A nanobody for a DUF424 domain-containing protein

Our target is a DUF424 domain-containing protein from Nanoarchaeota: MIFLKKIESKDGLILILCDKDLYGKEFSEGEVVISINDFYIGEEVNEVEPSILEEAIMINAIGKEAIDILIKNSILKDDDIGEIRYVKGVPYIFIVKDEV

Our starting nanobody, numbered sequentially like the target, is: QVQLQESGGGLVQAGGSLRLSCAASGGTDSLLAMAWFRQAPGKAREFAAGISVQLEIKDYEDSVKGRFTISRDNAKNTMYLQMNSLKPEDTAVYYCAAKLISSRNNDPRDEDEYYWGKGTQVTVSS

Folding the sequences together gives this model.
Amino acid sequence: MIFLKKIESKDGLILILCDKDLYGKEFSEGEVVISINDFYIGEEVNEVEPSILEEAIMINAIGKEAIDILIKNSILKDDDIGEIRYVKGVPYIFIVKDEV
Amino acid sequence: QVQLQESGGGLVQAGGSLRLSCAASGGTDSLLAMAWFRQAPGKAREFAAGISVQLEIKDYEDSVKGRFTISRDNAKNTMYLQMNSLKPEDTAVYYCAAKLISSRNNDPRDEDEYYWGKGTQVTVSS
């Protein structure tokens, strides 16, 4: 179960995926702080439609379940795996699909 | 193009607090990251605190962590820096910086691709 938040921008659709069970938690490691507050609340889903994943110009994900959805749908590929970052073992990534 | 306006600087005694604001306009629906950098007299400009706009991930320089808190009001495209327990070594010009989605660089510490404000002076007296 994840939160799916959709943001319409003039450049296109932006998605934020966050594991629901991270809500209300804060992670700090070194100089980085992530606080999973009400900003991350969105539609509660177990899956994301492939069409909106393909449409989005930017996909932001935090948590193992959110990342697994991106892998399952071939959004996160071999070239992208090295870009996954971690805070206290919690993975997160920022994907931009339209370079122009 | 992105324009940045800092405010909230001033003179404060050591141990005191200040709150800096940075209002962003122009192209703001394409923001990727925002940050505060500071430049003390005779020194290079350095990162103080940053925030990923899309994930609200916050990053702090070691010397300010626990004393400074960065935050952002998405509706107003305004970033804040709450500075507590100020020390004389915090004296600097504080610059707001923002970079666009097109930079493809989610590292707030990296100065490449940033648009810069004009800066606001913070002076901490002993």

None of these binders has been made or tested, so every structure and binding effect here is a prediction.

We begin with E56G/K58P/N106Q, and predicted affinity falls below that of the starting design. Originally, binder E56 rests on target F39, K58 pairs its backbone with target V33, and N106 lies against target F94. The variant has no reliable placement. Glycine removes a side chain and proline a backbone hydrogen-bond donor, so either may be responsible. We keep the original as our working design.

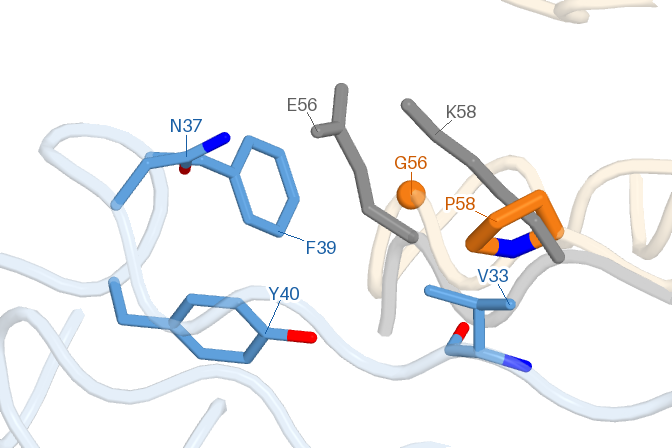
E56G/K58P overlaid on the earlier pose near target V33 and F39, with old side chains gray, new ones orange and target residues blue. The close-ups each come from a single predicted structure, whose polar contacts are dashed; some don't hold up in repeat predictions, and the text doesn't count them.

Next comes L55M/E56M/K58R, and the predicted change in binding is an increase. In the binder's CDR2 loop, M55 keeps leucine's contacts with target Y40 and N60 and also reaches I62 and F94. M56 offers target F39 an uncharged, greasy neighbor, while R58 retains the backbone pairing and adds a hydrogen bond to target S35. We cannot divide the credit, and all three go forward.

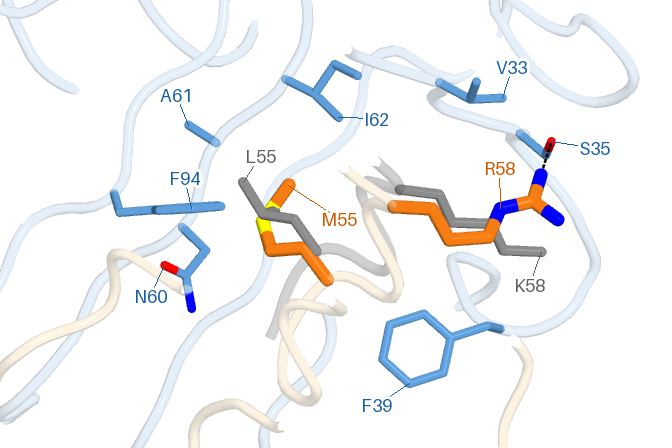
L55M/K58R beside target V33, S35, I62 and F94.

If we now apply D59N/N106T/R109K, the binder is expected to hold more strongly. Binder D59 sits near target E31, acid beside acid, and neutral asparagine plausibly relieves that repulsion. In CDR3, T106 gives up a hydrogen bond to target N60 but stays on F94, and K109 preserves the salt bridge to target E31. This becomes the working design.

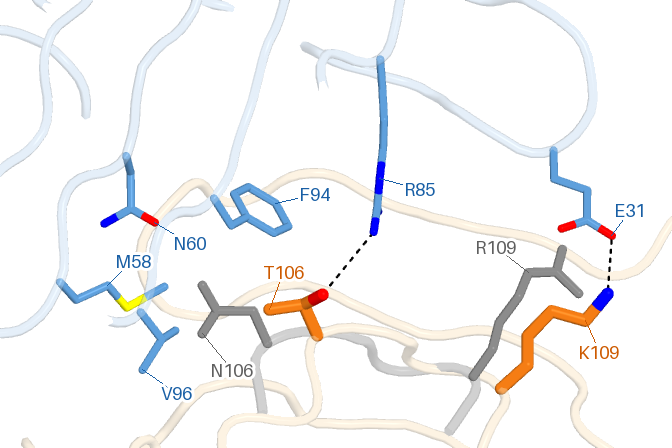
N106T/R109K with target E31, N60 and F94.

The predicted effect of I57V/R104K is stronger binding. The smaller valine still touches target I34 and F94 but leaves Y92. Lysine trades arginine's salt bridge with target D98 for a hydrogen bond to the K97 backbone. These contacts do not readily explain the gain, but both mutations stay.

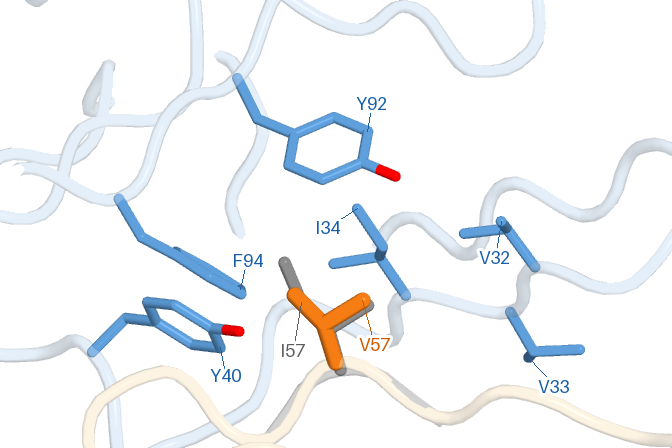
I57V among target I34, Y92 and F94.

We then evaluate S52N/M55L/I101Y, which badly hurts predicted binding. Binder N52 sits on target F94 as serine does, and L55 exchanges target A61 for Y40 and Y92. In CDR3, tyrosine leaves target I14 and spreads toward D11, I57 and V96. That shift may be costly, though this round cannot separate the mutations. We discard them.

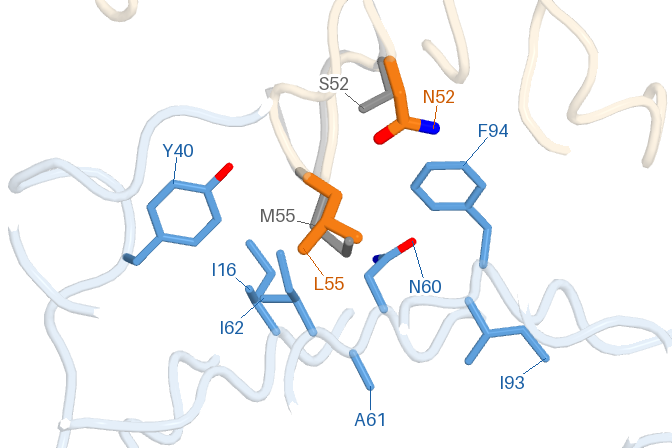
M55L/S52N near target Y40, N60, I62 and F94.

The D29T/L32D/N59R variant is predicted to perform far worse than the working design. Binder L32, in CDR1, lies against target M58, whereas aspartate finds no stable partner, probably because a charge suits that greasy surface poorly. T29 only brushes the target, as D29 does. R59 forms a salt bridge with target E31, but the whole binder now sits differently.

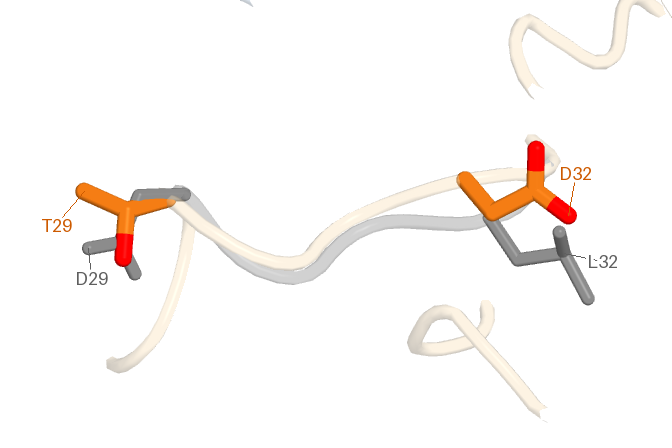
D29T/L32D, with the earlier binder overlaid on the new pose and no target residue near enough to draw.

With L32F/V57P/I101F, predicted affinity drops sharply. The original side chains cover target M58, I34, F94 and I14, but the variant cannot be placed with confidence. Proline is a reasonable suspect, since it could distort the binder strand just beside its backbone pairing with target V33.

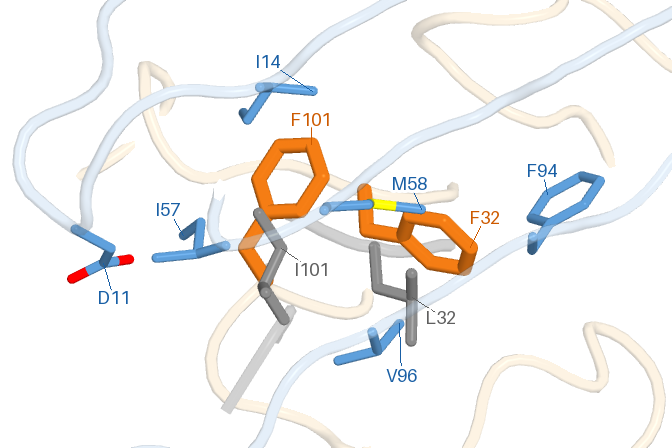
I101F/L32F near target I14, M58 and F94.

For L32F/S52N/M55L/R58K, the computed change is an increase in binding. Binder F32 extends from target M58 onto F94, N52 stays on F94, and L55 adds target Y92. Nearby, binder Q54 gains target I16 and N60. Fuller coverage of this mostly hydrophobic face may outweigh what K58 gives up, namely arginine's bonds to target E26 and S35. We adopt all four, noting that three also appeared in rejected combinations.

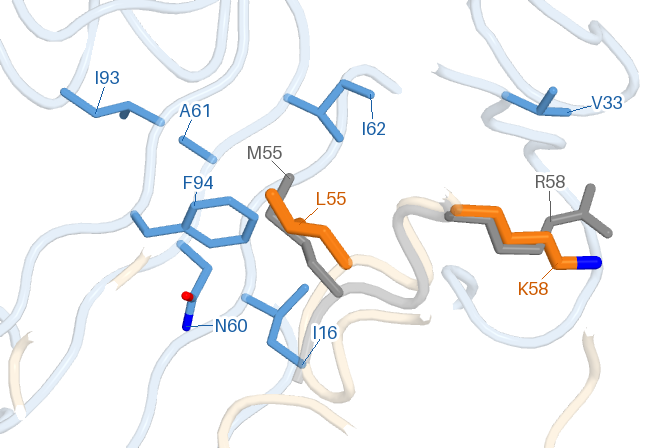
M55L/R58K with target V33, N60, I62 and F94.

If we introduce S30Q/I101Y, the binder is expected to hold about as strongly as before. Binder S30 only grazes target D11, whereas both Q30 and Y101 hydrogen-bond to it. The tyrosine keeps target I14 and M58 and swaps V96 for I57. The new bonds bring no clear predicted benefit, so the working design stands.

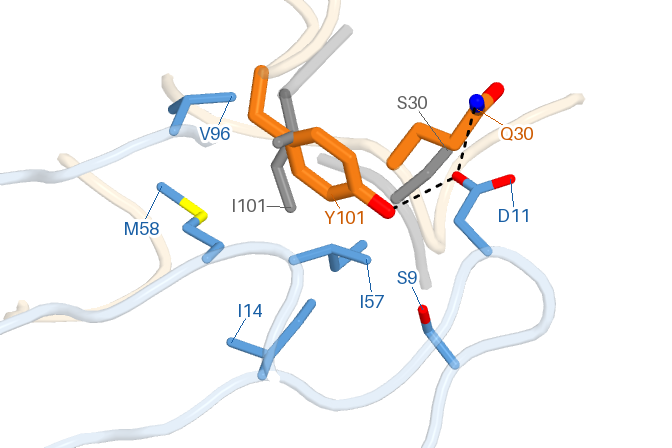
I101Y/S30Q around target D11, I14 and M58.

The expected effect of I101Y/D112A is much weaker binding. Tyrosine again bonds to target D11 and leaves V96, while binder L55 loses target I62 and Y92. Position 112 has no lasting target contact as either residue, so any effect there is presumably indirect, perhaps through the shape of CDR3.

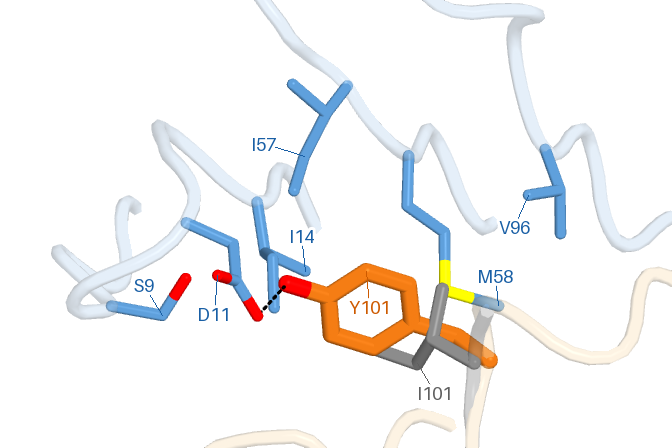
I101Y beside target D11, I14, I57 and M58.

We also evaluate I101Y/E111Q/D112A, which greatly harms modelled binding. Neither binder position 111 nor 112 steadily touches the target, before or after. Y101 reaches target D11 but leaves I14, and binder Q54 and L55 lose target I16 and I62. Neutralizing the extra acid provides no rescue.

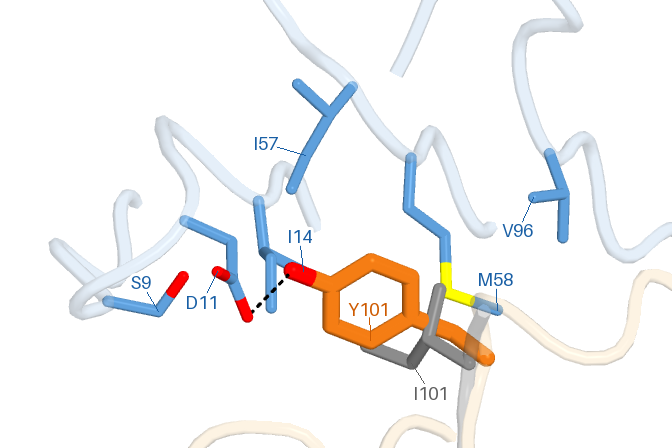
I101Y near target D11, I57, M58 and V96.

The F32L/M56G/N59D variant performs far worse in the prediction, with no dependable pose. It shrinks the side chain on target M58 and F94, removes the one on F39, and returns an acid near target E31. Earlier designs dock with L32 and D59, so suspicion falls on glycine 56, shared with our first round.

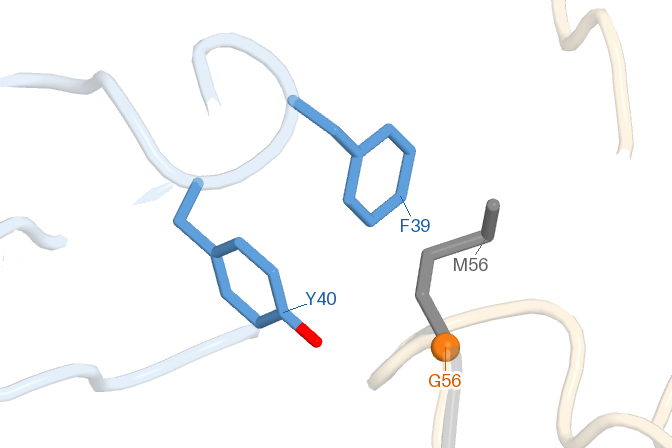
M56G next to target F39 and Y40.

With N59D/K104R/T106N/K109R, predicted affinity is greatly diminished. In the working design, T106 hydrogen-bonds to target R85 and touches F94, and K109 pairs with target E31, while N59 and K104 make only glancing contact. The variant has no trustworthy placement. Renewed repulsion and lost R85 bonds may contribute, but these are all starting residues, so context evidently matters.

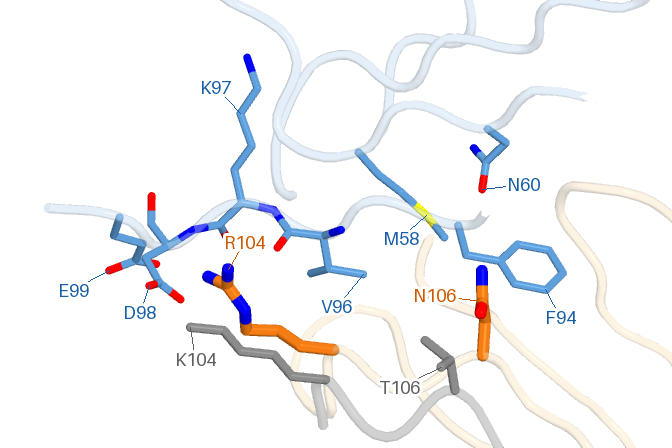
K104R/T106N overlaid on the earlier pose, near target F94, V96 and D98.

For D29H/L55M/M56I, the predicted change is a large decrease in binding. Histidine moves to target D11, abandoning D29's contact with target S9 and its bond to the K10 backbone. M55 keeps leucine's partners and I56 stays on target F39, but binder Q54 slips off target I16 and N60. Those losses may account for the decline.

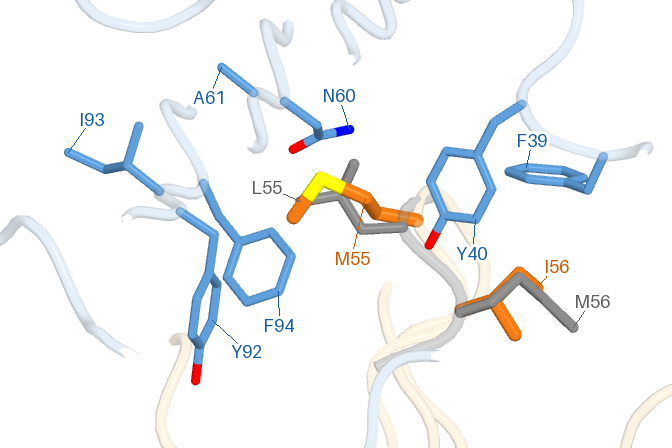
L55M/M56I with target F39, Y40, Y92 and F94.

If we make L55F/K58R, the binder is expected to hold far less strongly. Arginine regains its bonds to target E26 and S35. Phenylalanine reaches target I16 but leaves Y92, while binder Q54 loses I16 and N60 and V57 loses Y92. The ring may be crowding its neighbors out of position.

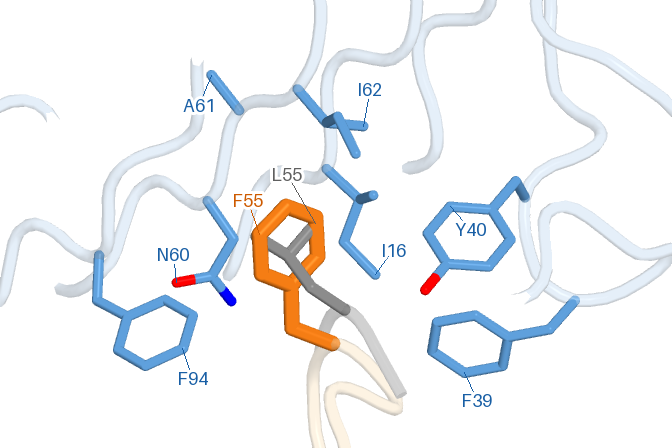
L55F among target I16, Y40, I62 and F94.

The computed effect of L55M/M56Y/I101L is that binding weakens greatly. Y56 still meets target F39, but L101 keeps only target M58, letting go of I14 and V96. M55 takes up target I16 and drops A61 and Y92, and binder Q54 again loses I16 and N60. Thinner packing in both loops is a plausible cause.

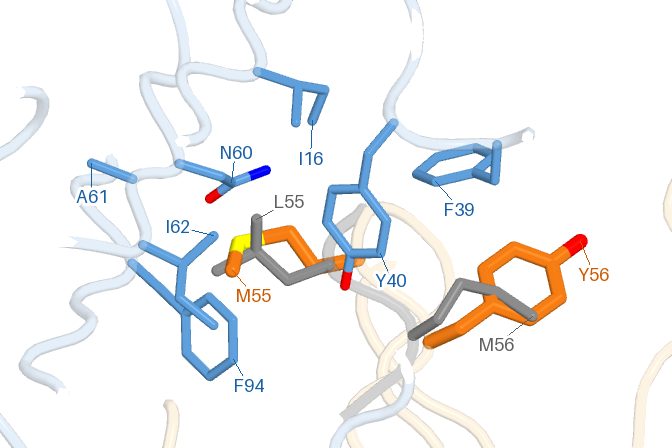
L55M/M56Y near target I16, F39, Y40 and F94.

We evaluate D29E/V57I/K104R, which substantially hurts predicted binding. The longer E29 loses aspartate's bond to the target K10 backbone. I57 touches the same residues as valine, yet binder L55 loses target A61 and I62, hinting at a tight fit. R104 gains a salt bridge with target D98, apparently without compensating.

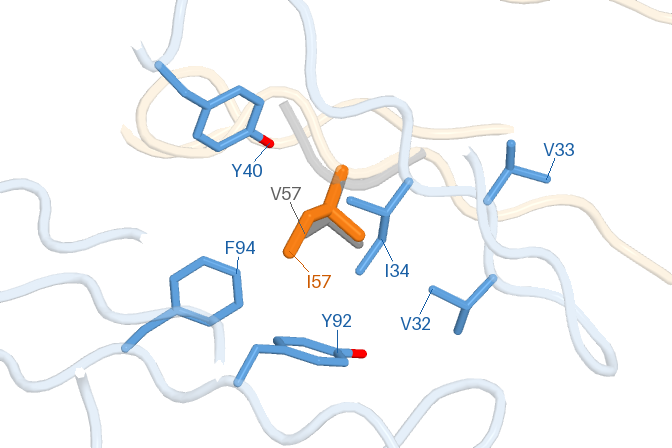
V57I against target I34, Y92 and F94.

The I101Y/T106Y variant is predicted to perform much worse than the working design. Y101 bonds to target D11 but leaves I14 and V96. Y106 moves onto target V96, forfeiting threonine's bonds to R85 and its contact with F94. A large ring probably cannot fill the role of that small polar side chain.

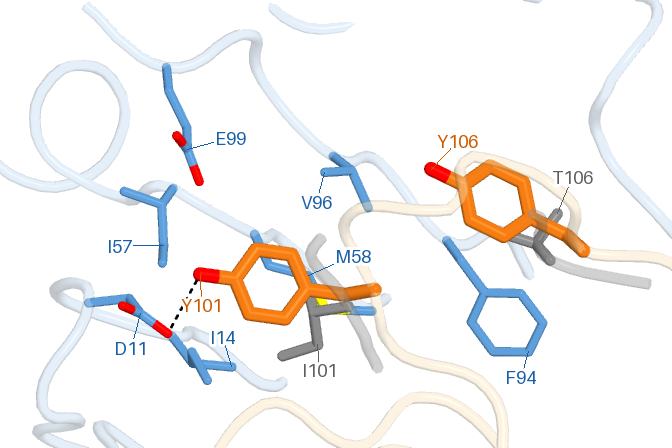
I101Y/T106Y with target D11, I14, F94 and V96.

Our best design is therefore the one from round eight. It carries L32F/S52N/E56M/I57V/D59N/R104K/N106T/R109K relative to the start, and is predicted to bind far better, with a confidently modelled interface.

Its sequence is: QVQLQESGGGLVQAGGSLRLSCAASGGTDSLFAMAWFRQAPGKAREFAAGINVQLMVKNYEDSVKGRFTISRDNAKNTMYLQMNSLKPEDTAVYYCAAKLISSKNTDPKDEDEYYWGKGTQVTVSS

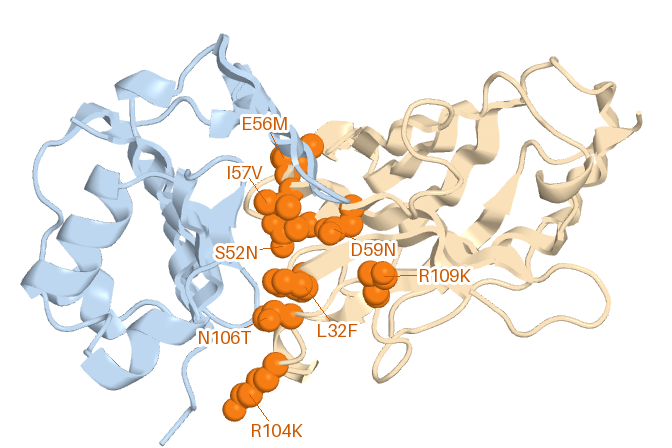
The final complex, with the target pale blue, the binder pale orange and side chains that differ from the start as orange spheres.

So what does this target want? Since mutations always came in groups, we read single positions cautiously. The predictions favor close-fitting hydrophobic cover around target M58, Y92 and F94, supplied by binder F32, L55 and V57, with N52 and Q54 alongside. They favor M56 on target F39 and I101 against target I14, M58 and V96. Binder K58 and Y60 pair their backbones with target V33 and E31, and binder K65 bonds to target S28 and G30.

Around that core, the predictions favor short polar residues, with binder D29 at the target K10 backbone and T106 at target R85. Near target E31, they favor neutral N59 and positive K109. They disfavor combinations containing glycine at binder position 56, proline at 57 or 58, aspartate at 32, rings at 55 or 106, or alanine at 112, and tyrosine at 101 is at best neutral. Above all, they favor preserving the central packing over adding a hydrogen bond or salt bridge at its edge.